Biochemist: The target is DNA polymerase III subunit chi from Ectothiorhodospiraceae.

Target sequence: MAQTPRIDFYVLTTVAAAARELFCCRLTEKAYRQGYRVFILTGDKALTQALDLQLWTFRAGSFVPHATLGQADDEPVVLGEQPPRLAVDLLINLAAHCPNHWQRLSRIAEIVTQQPESLELARERFRCYRNDGAQPTYHRLAPP

Starting minibinder: SVDELLEELKELLEDNSELLTPSFIKVVGYFFRAIGRMKESGESDEIIEIIIEGFIEAVSEYIEEQKKKKKKKKKK

In silico complex, binder last:
Amino acid sequence: MAQTPRIDFYVLTTVAAAARELFCCRLTEKAYRQGYRVFILTGDKALTQALDLQLWTFRAGSFVPHATLGQADDEPVVLGEQPPRLAVDLLINLAAHCPNHWQRLSRIAEIVTQQPESLELARERFRCYRNDGAQPTYHRLAPP
Amino acid sequence: SVDELLEELKELLEDNSELLTPSFIKVVGYFFRAIGRMKESGESDEIIEIIIEGFIEAVSEYIEEQKKKKKKKKKK
């Protein structure tokens, strides 16, 4: 029987957009090392391009194989502006709104900063998930 | 230079080829593919060099772990 996805909101204590991106890279690396297929939903081409490079450089001695959706073949980590058609174990949502067809996913990670617009959009996404029967949870995190 | 770092990486991999698992070799393939994409897109050599240096470091760590495992298992 299918169940609603596990949805976790990671709430950072900083306003910095860079902290959200760094947390995304760290979470992606952790998931990749555990054998997860990861999709990073950016909703924004500039953010896709930035994270595509940042995943190579965010930590010395790190390596996370990845590609953008338009270039991807069989990479374990894929980034894109639109929700994926491929099977994934974890979707990291950096876009403004709930992903289309999010109910079919196994696990969703949301990353929220203290910037007022970030908080407002995150509340909207939280309500979106809850109104459709999911039970998302918040996790307060120290800044990276 | 980018070319010099890529040769350094290739030599490191060749010198230790018996220690590389098929899955790790696939990871290396992804890396070279990504570098090719960066060069075609006009990414700066400085950034590409940083990325290659980071990957060489990661490969070196992997190789040392594999050598350590062989020693503890009576070189099996």
């Amino acid at each position: 029987m299918a169940q609603t996805p596990r949805i976790d909101f990671y709430v950072l204590t900083t306003v910095a957009a860079a902290a959200r991106e760094l947390f995304c890279c760290r979470l992606t690396e952790k998931a990749y090392r555990q054998g997860y297929r990861v999709f990073i939903l950016t909703g924004d081409k500039a953010l896709t391009q930035a994270l595509d490079l940042q995943l190579w450089t965010f930590r010395a001695g790190s390596f996370v194989p990845h590609a953008t959706l338009g270039q991807a073949d069989d990479e374990p980590v894929v980034l894109g502006e639109q929700p994926p058609r491929l099977a994934v174990d974890l979707l990291i949502n950096l876009a403004a709104h709930c992903p289309n067809h999010w109910q079919r996913l196994s696990r969703i990670a949301e990353i929220v900063t203290q910037q007022p617009e970030s908080l407002e959009l995150a509340r909207e996404r939280f309500r979106c998930y809850r109104n459709d029967g999911a039970q998302p949870t918040y996790h307060r995190l120290a800044p990276p | 230079s980018v070319d010099e770092l890529l040769e350094e990486l290739k030599e490191l991999l060749e010198d230790n080829s018996e220690l590389l698992t098929p899955s790790f070799i696939k990871v290396v393939g992804y890396f070279f593919r990504a570098i090719g994409r960066m060069k075609e897109s006009g990414e700066s050599d400085e950034i590409i060099e940083i990325i290659i240096e980071g990957f060489i470091e990661a490969v070196s760590e992997y190789i040392e772990e594999q050598k350590k495992k062989k020693k503890k298992k009576k070189k099996k």

Structural biologist: Every structure and outcome here reflects a computer prediction of the interface, not a laboratory measurement.

Biochemist: The first candidate combines V27M and R33E in the binder's second helix. V27 rests against the target's F63 and P65, and R33 forms a salt bridge with its E75. Where does this land relative to the starting design, our baseline?

Structural biologist: Below it, by prediction, with no reliable placement on the target. Glutamate may repel E75, or methionine may crowd the hydrophobic patch, but their effects can't be separated.

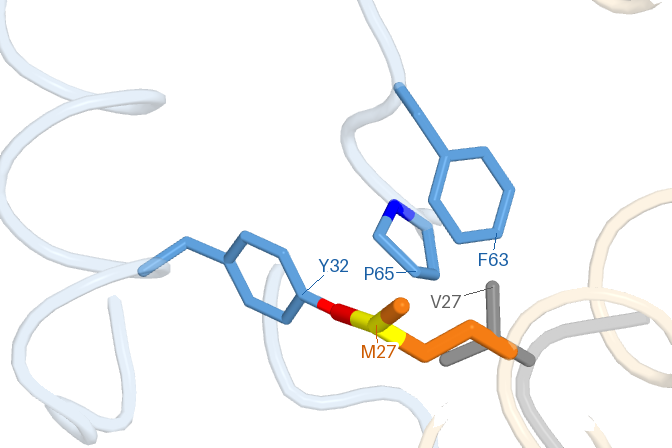
V27M beside the target's Y32, F63 and P65, with the old side chain gray, the new one orange and target residues blue. Throughout, dashed lines are the polar contacts of just the one model drawn; the discussion ignores those that don't recur across predictions.

Biochemist: The binder's R37 touches the target's Q71, hydrogen bonds to its backbone and pairs with E75. What does R37I do to affinity?

Structural biologist: It is predicted to reduce it, and the pose becomes uncertain. Isoleucine's side chain offers neither charge nor a hydrogen bond donor, which probably explains the loss.

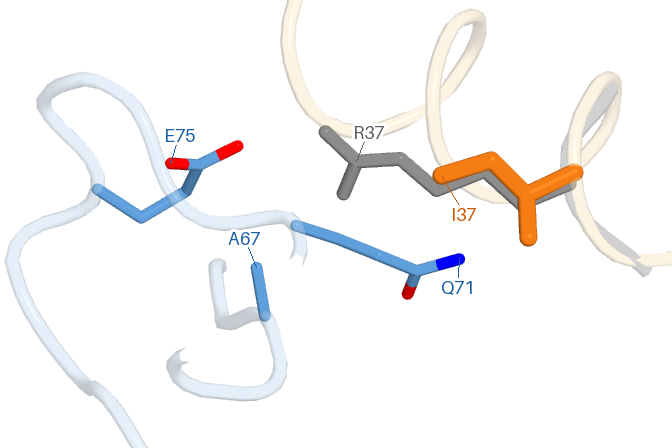
R37I overlaid on the earlier pose, with the target's A67, Q71 and E75.

Biochemist: The binder's Y30 lies against the target's P65, D74, E75 and P76, hydrogen bonding to both the backbone and side chain of D74. How does Y30R bind?

Structural biologist: More weakly than the baseline, in the prediction, and without a trustworthy pose. Arginine might seem suited to acidic neighbors, but a flat ring probably fits this proline-flanked surface better.

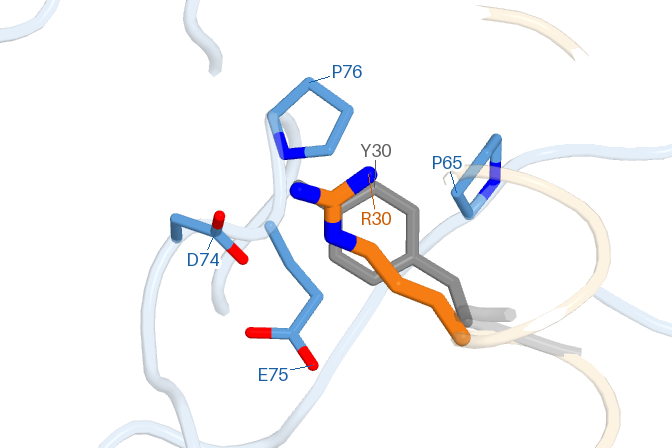
Y30R overlaid on the earlier pose, with the target's P65, D74, E75 and P76.

Biochemist: What is expected from R33S, at the binder arginine that pairs with the target's E75?

Structural biologist: Binding is likely comparable to the baseline. Serine makes no lasting contact, and the binder's R37 loses its hydrogen bond to the target's Q71 backbone. The R33 salt bridge looks dispensable, perhaps because R37 also pairs with E75.

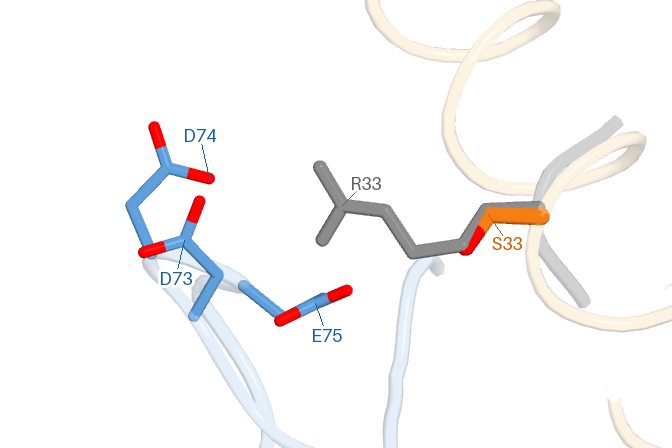
R33S with the target's D73, D74 and E75.

Biochemist: In the binder's third helix, I51 sits against the target's W56 and T57. What does I51L do to the strength of the complex?

Structural biologist: Nothing notable is predicted. Leucine keeps W56 and gives up T57, suggesting that hydrophobic contact with the tryptophan matters more than the exact branching.

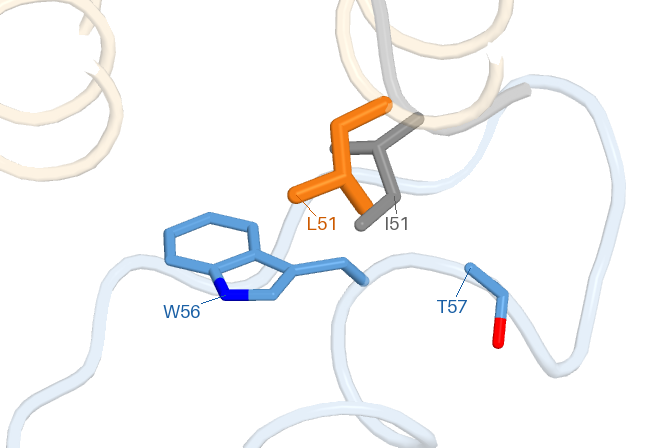
I51L with the target's W56 and T57.

Biochemist: Take Y30F with A34M. The binder's Y30 lies along the target's P65 and D74 to P76, hydrogen bonding to D74, while A34 touches its W56. Where does this candidate land?

Structural biologist: Below the baseline, as computed, with no dependable docking. Phenylalanine lacks the hydroxyl for bonding to D74, and methionine may be too large beside W56. Either or both could be responsible.

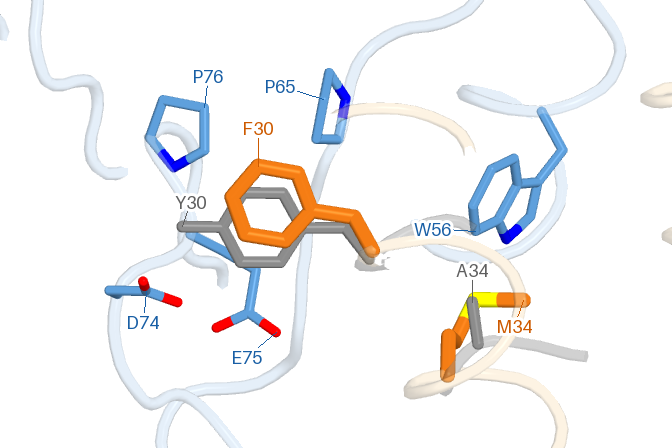
Y30F and A34M with the target's W56, P65, D74, E75 and P76.

Biochemist: The binder's I50 only grazes the target's T57. How does I50L affect affinity?

Structural biologist: It leaves predicted affinity about the same, and leucine has no persistent target contact. Elsewhere, the binder's F24 and A58 reach the target's F63 and I47 reaches its L53, while M38 leaves W56. Position 50 seems peripheral.

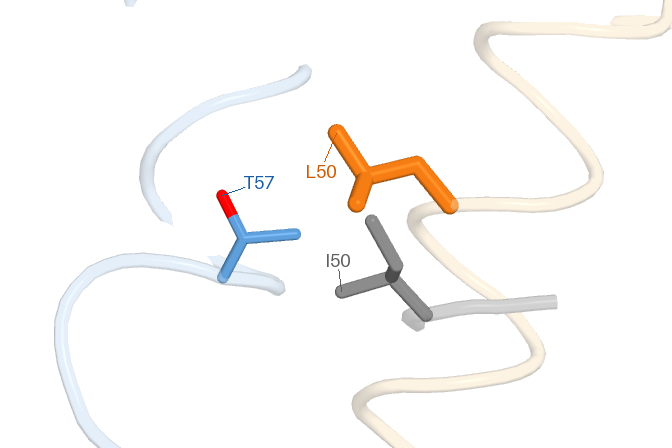
I50L with the target's T57.

Biochemist: How does A34G bind, without the binder methyl group that touches the target's W56?

Structural biologist: It is predicted to bind more tightly, and becomes the baseline. Glycine only brushes W56, so the contacts don't explain the gain. Glycine usually destabilizes a helix, but here less bulk may let the helix settle against the target.

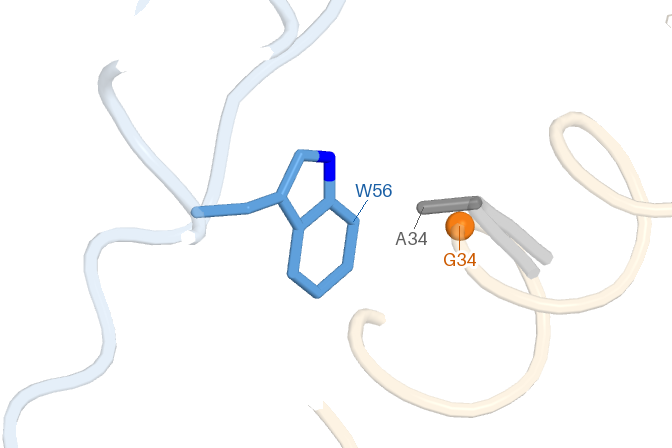
A34G with the target's W56.

Biochemist: The binder's K26 makes a salt bridge with the target's D74. What is the expected outcome of K26Y?

Structural biologist: Binding is likely much impaired, and the binder's placement becomes unreliable. Tyrosine can't supply a positive charge, so that pairing may help anchor this end of the helix.

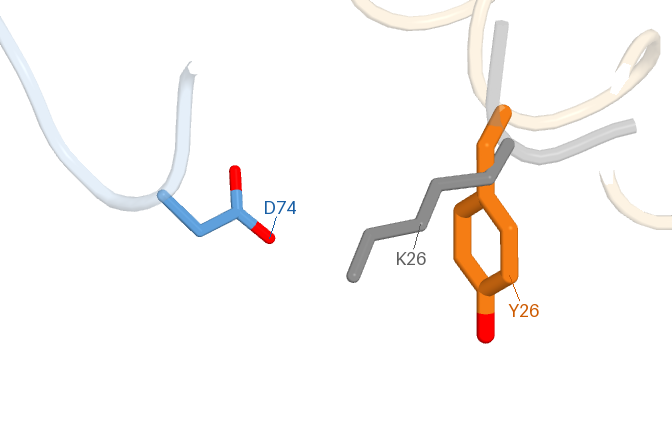
K26Y with the target's D74.

Biochemist: With G34 in place, the binder's Y30 touches the target's F63 as well as P65, D74, E75 and P76, and still hydrogen bonds to D74. What does Y30R do to the complex now?

Structural biologist: It weakens it, by prediction. The binder adopts a different pose, where arginine merely skims the target's Q71. Tyrosine's broad contact apparently helps set the binder's orientation.

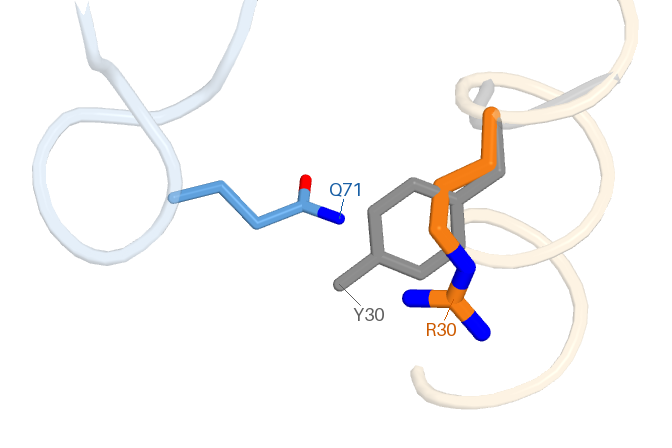
Y30R with the target's Q71, the old binder overlaid on the new pose.

Biochemist: A58, in the binder's third helix, touches the target's G61. Where does A58V land?

Structural biologist: Far above the baseline in predicted binding, so it is carried forward with G34. Valine contacts the target's G61 and S62, and the binder's E57 now meets G61 too. The larger hydrophobic side chain probably fills space that alanine leaves against this loop.

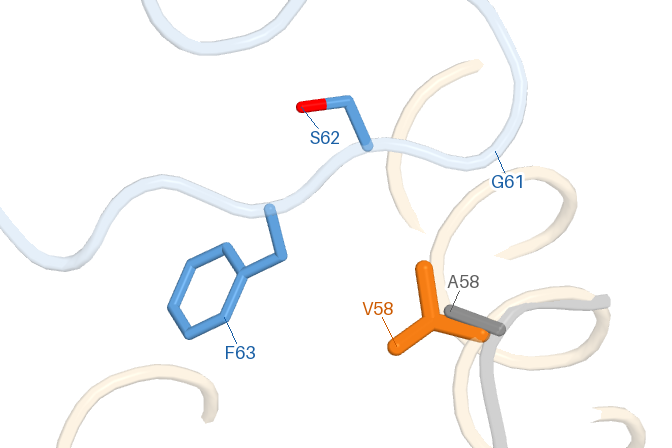
A58V with the target's G61, S62 and F63.

Biochemist: Given that contact between the binder's E57 and the target's G61, what does E57L do to affinity?

Structural biologist: It leaves it essentially alone, in the prediction, and isn't kept. Leucine makes only glancing contact with G61. The glutamate's charge appears to contribute little here.

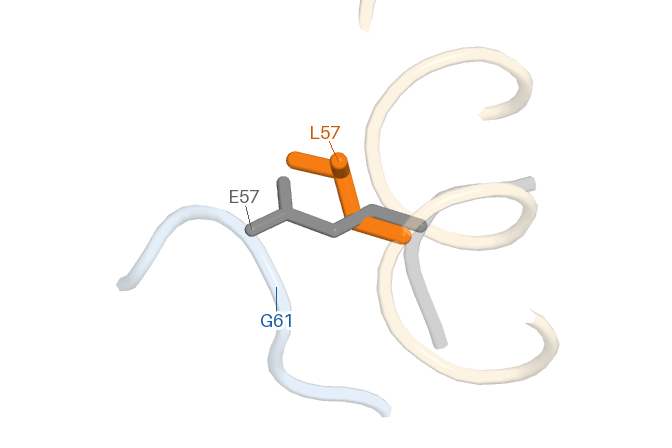
E57L with the target's G61.

Biochemist: Consider R37Y. The binder's arginine still touches the target's Q71, bonds to its backbone and pairs with E75. How does this candidate bind?

Structural biologist: More weakly, as modelled. Tyrosine preserves the Q71 contact and hydrogen bond but not the salt bridge. Together with the isoleucine result, that points to positive charge mattering at 37.

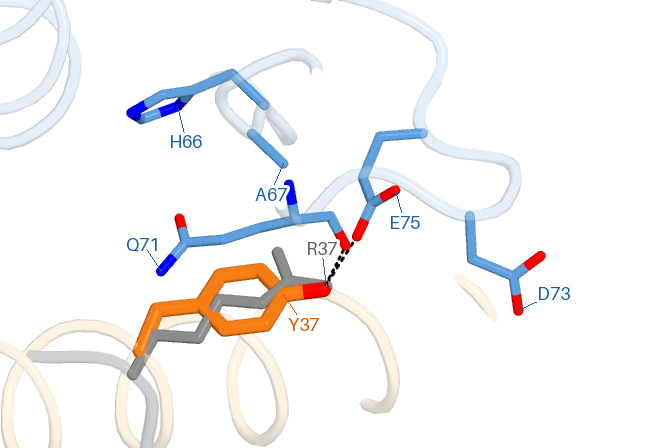
R37Y with the target's H66, A67, Q71, D73 and E75.

Biochemist: With G34 and V58 present, the binder's K26 still pairs with the target's D74. What should we expect from K26Y here?

Structural biologist: Binding is likely impaired. Tyrosine finds no stable partner, and the binder's E57 loses the target's G61. The binder's R33 gains a salt bridge to the target's D73, but that apparently can't make up for the lysine.

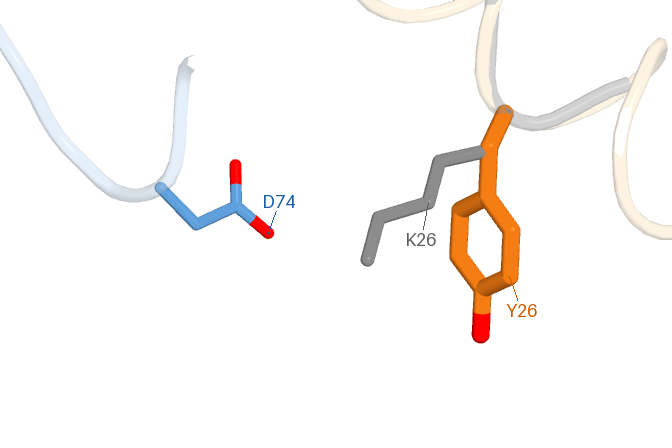
K26Y with the target's D74.

Biochemist: Now G54N together with E57L. The binder's G54 lightly touches the target's G61, and E57 rests against it. What happens to the strength of the complex?

Structural biologist: It is predicted to strengthen, and both mutations join the baseline. N54 contacts the target's A60 and hydrogen bonds to the backbone of G61 and S62. The binder's L57 lies against G61, and V58 now reaches the target's F63. Since E57L alone changes little, asparagine is the likelier cause, its amide suiting the loop's exposed backbone, though the two may cooperate.

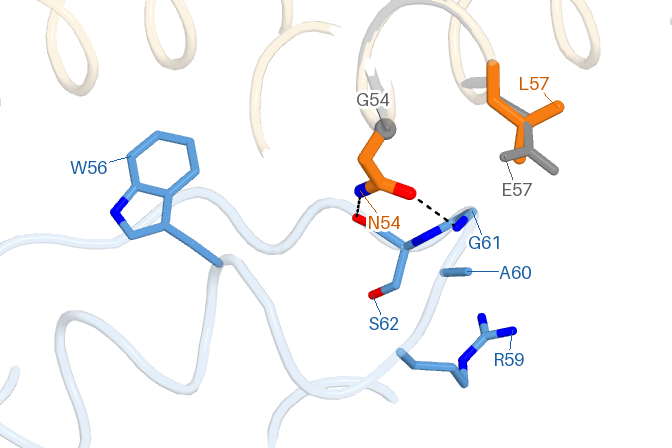
G54N and E57L with the target's W56, R59, A60, G61 and S62.

Biochemist: Where does N54L land, replacing the binder asparagine that touches the target's A60 and bonds to the G61 and S62 backbone?

Structural biologist: Far below the baseline, by prediction. The pose changes, and leucine holds no consistent target contact. It is close to asparagine in size but has no polar group. Since glycine is tolerated here, the trouble may be both lost hydrogen bonds and greasy bulk against polar backbone.

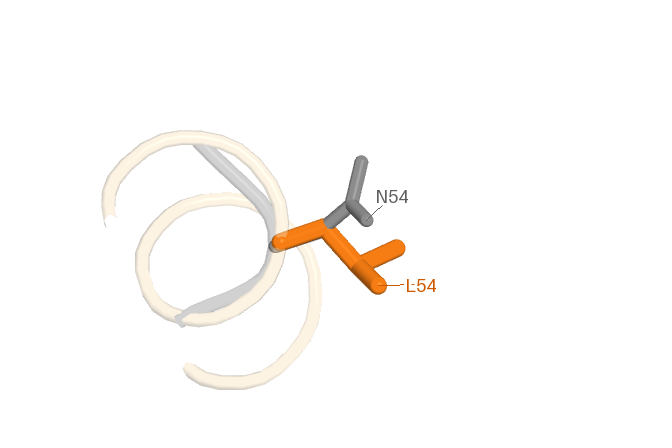
N54L, with the old binder overlaid on the new pose and no target residue near enough to draw.

Biochemist: The binder's F31 nestles against the target's W56 and F63. What does F31Y do to affinity?

Structural biologist: It reduces the computed affinity. Tyrosine keeps both aromatic partners, but the binder's V58 loses F63, while R33 gains a salt bridge to the target's D73. The added hydroxyl may sit poorly in this hydrophobic cluster and disturb nearby packing.

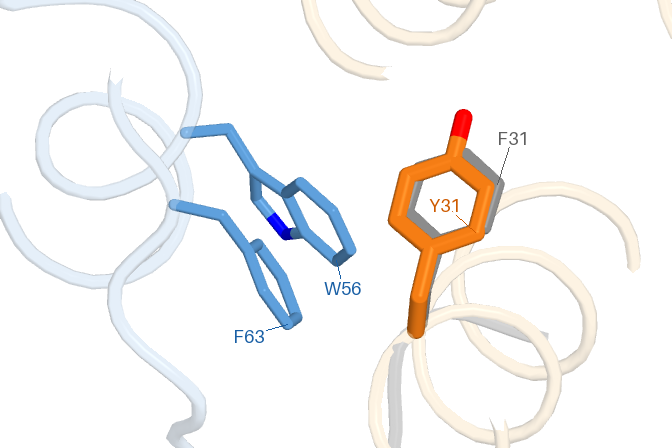
F31Y with the target's W56 and F63.

Biochemist: Which design comes out best overall?

Structural biologist: The one carrying A34G, G54N, E57L and A58V. It is predicted to bind far better than the starting design, with a confidently modelled interface.

Final sequence: SVDELLEELKELLEDNSELLTPSFIKVVGYFFRGIGRMKESGESDEIIEIIIENFILVVSEYIEEQKKKKKKKKKK

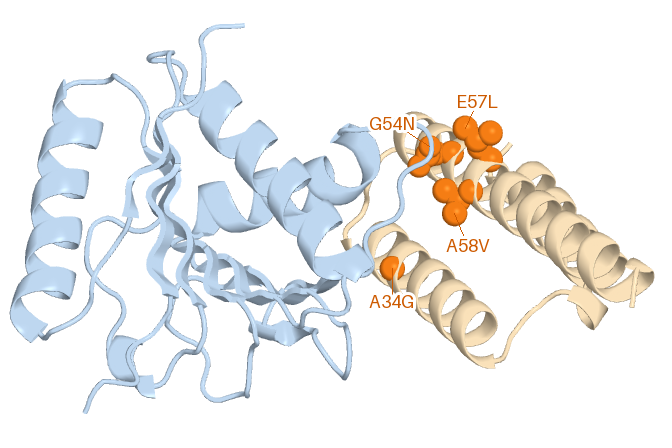
The final complex, with the target pale blue, the binder pale orange and side chains that differ from the start as orange spheres.

Biochemist: So what does this target want from a binder?

Structural biologist: The predictions favor hydrophobic cover for the target's W56 and F63, supplied by the binder's V27, F31, M38, I51 and F55, with phenylalanine preferred to tyrosine at 31 and glycine to alanine at 34. Along the target's acidic loop, they favor positive charges at binder positions 26 and 37, facing D74 and E75, and tyrosine at 30 to lie across the prolines and hydrogen bond to D74. Against the target's loop from A60 to F63, they favor valine at binder position 58 and a backbone-bonding asparagine at 54.

There is more latitude at binder positions 33, 50, 51 and 57, where serine at 33 or leucine at the others changes little. The predictions argue against removing the charge at 26 or 37, putting arginine at 30, adding a hydroxyl at 31, or placing leucine at 54.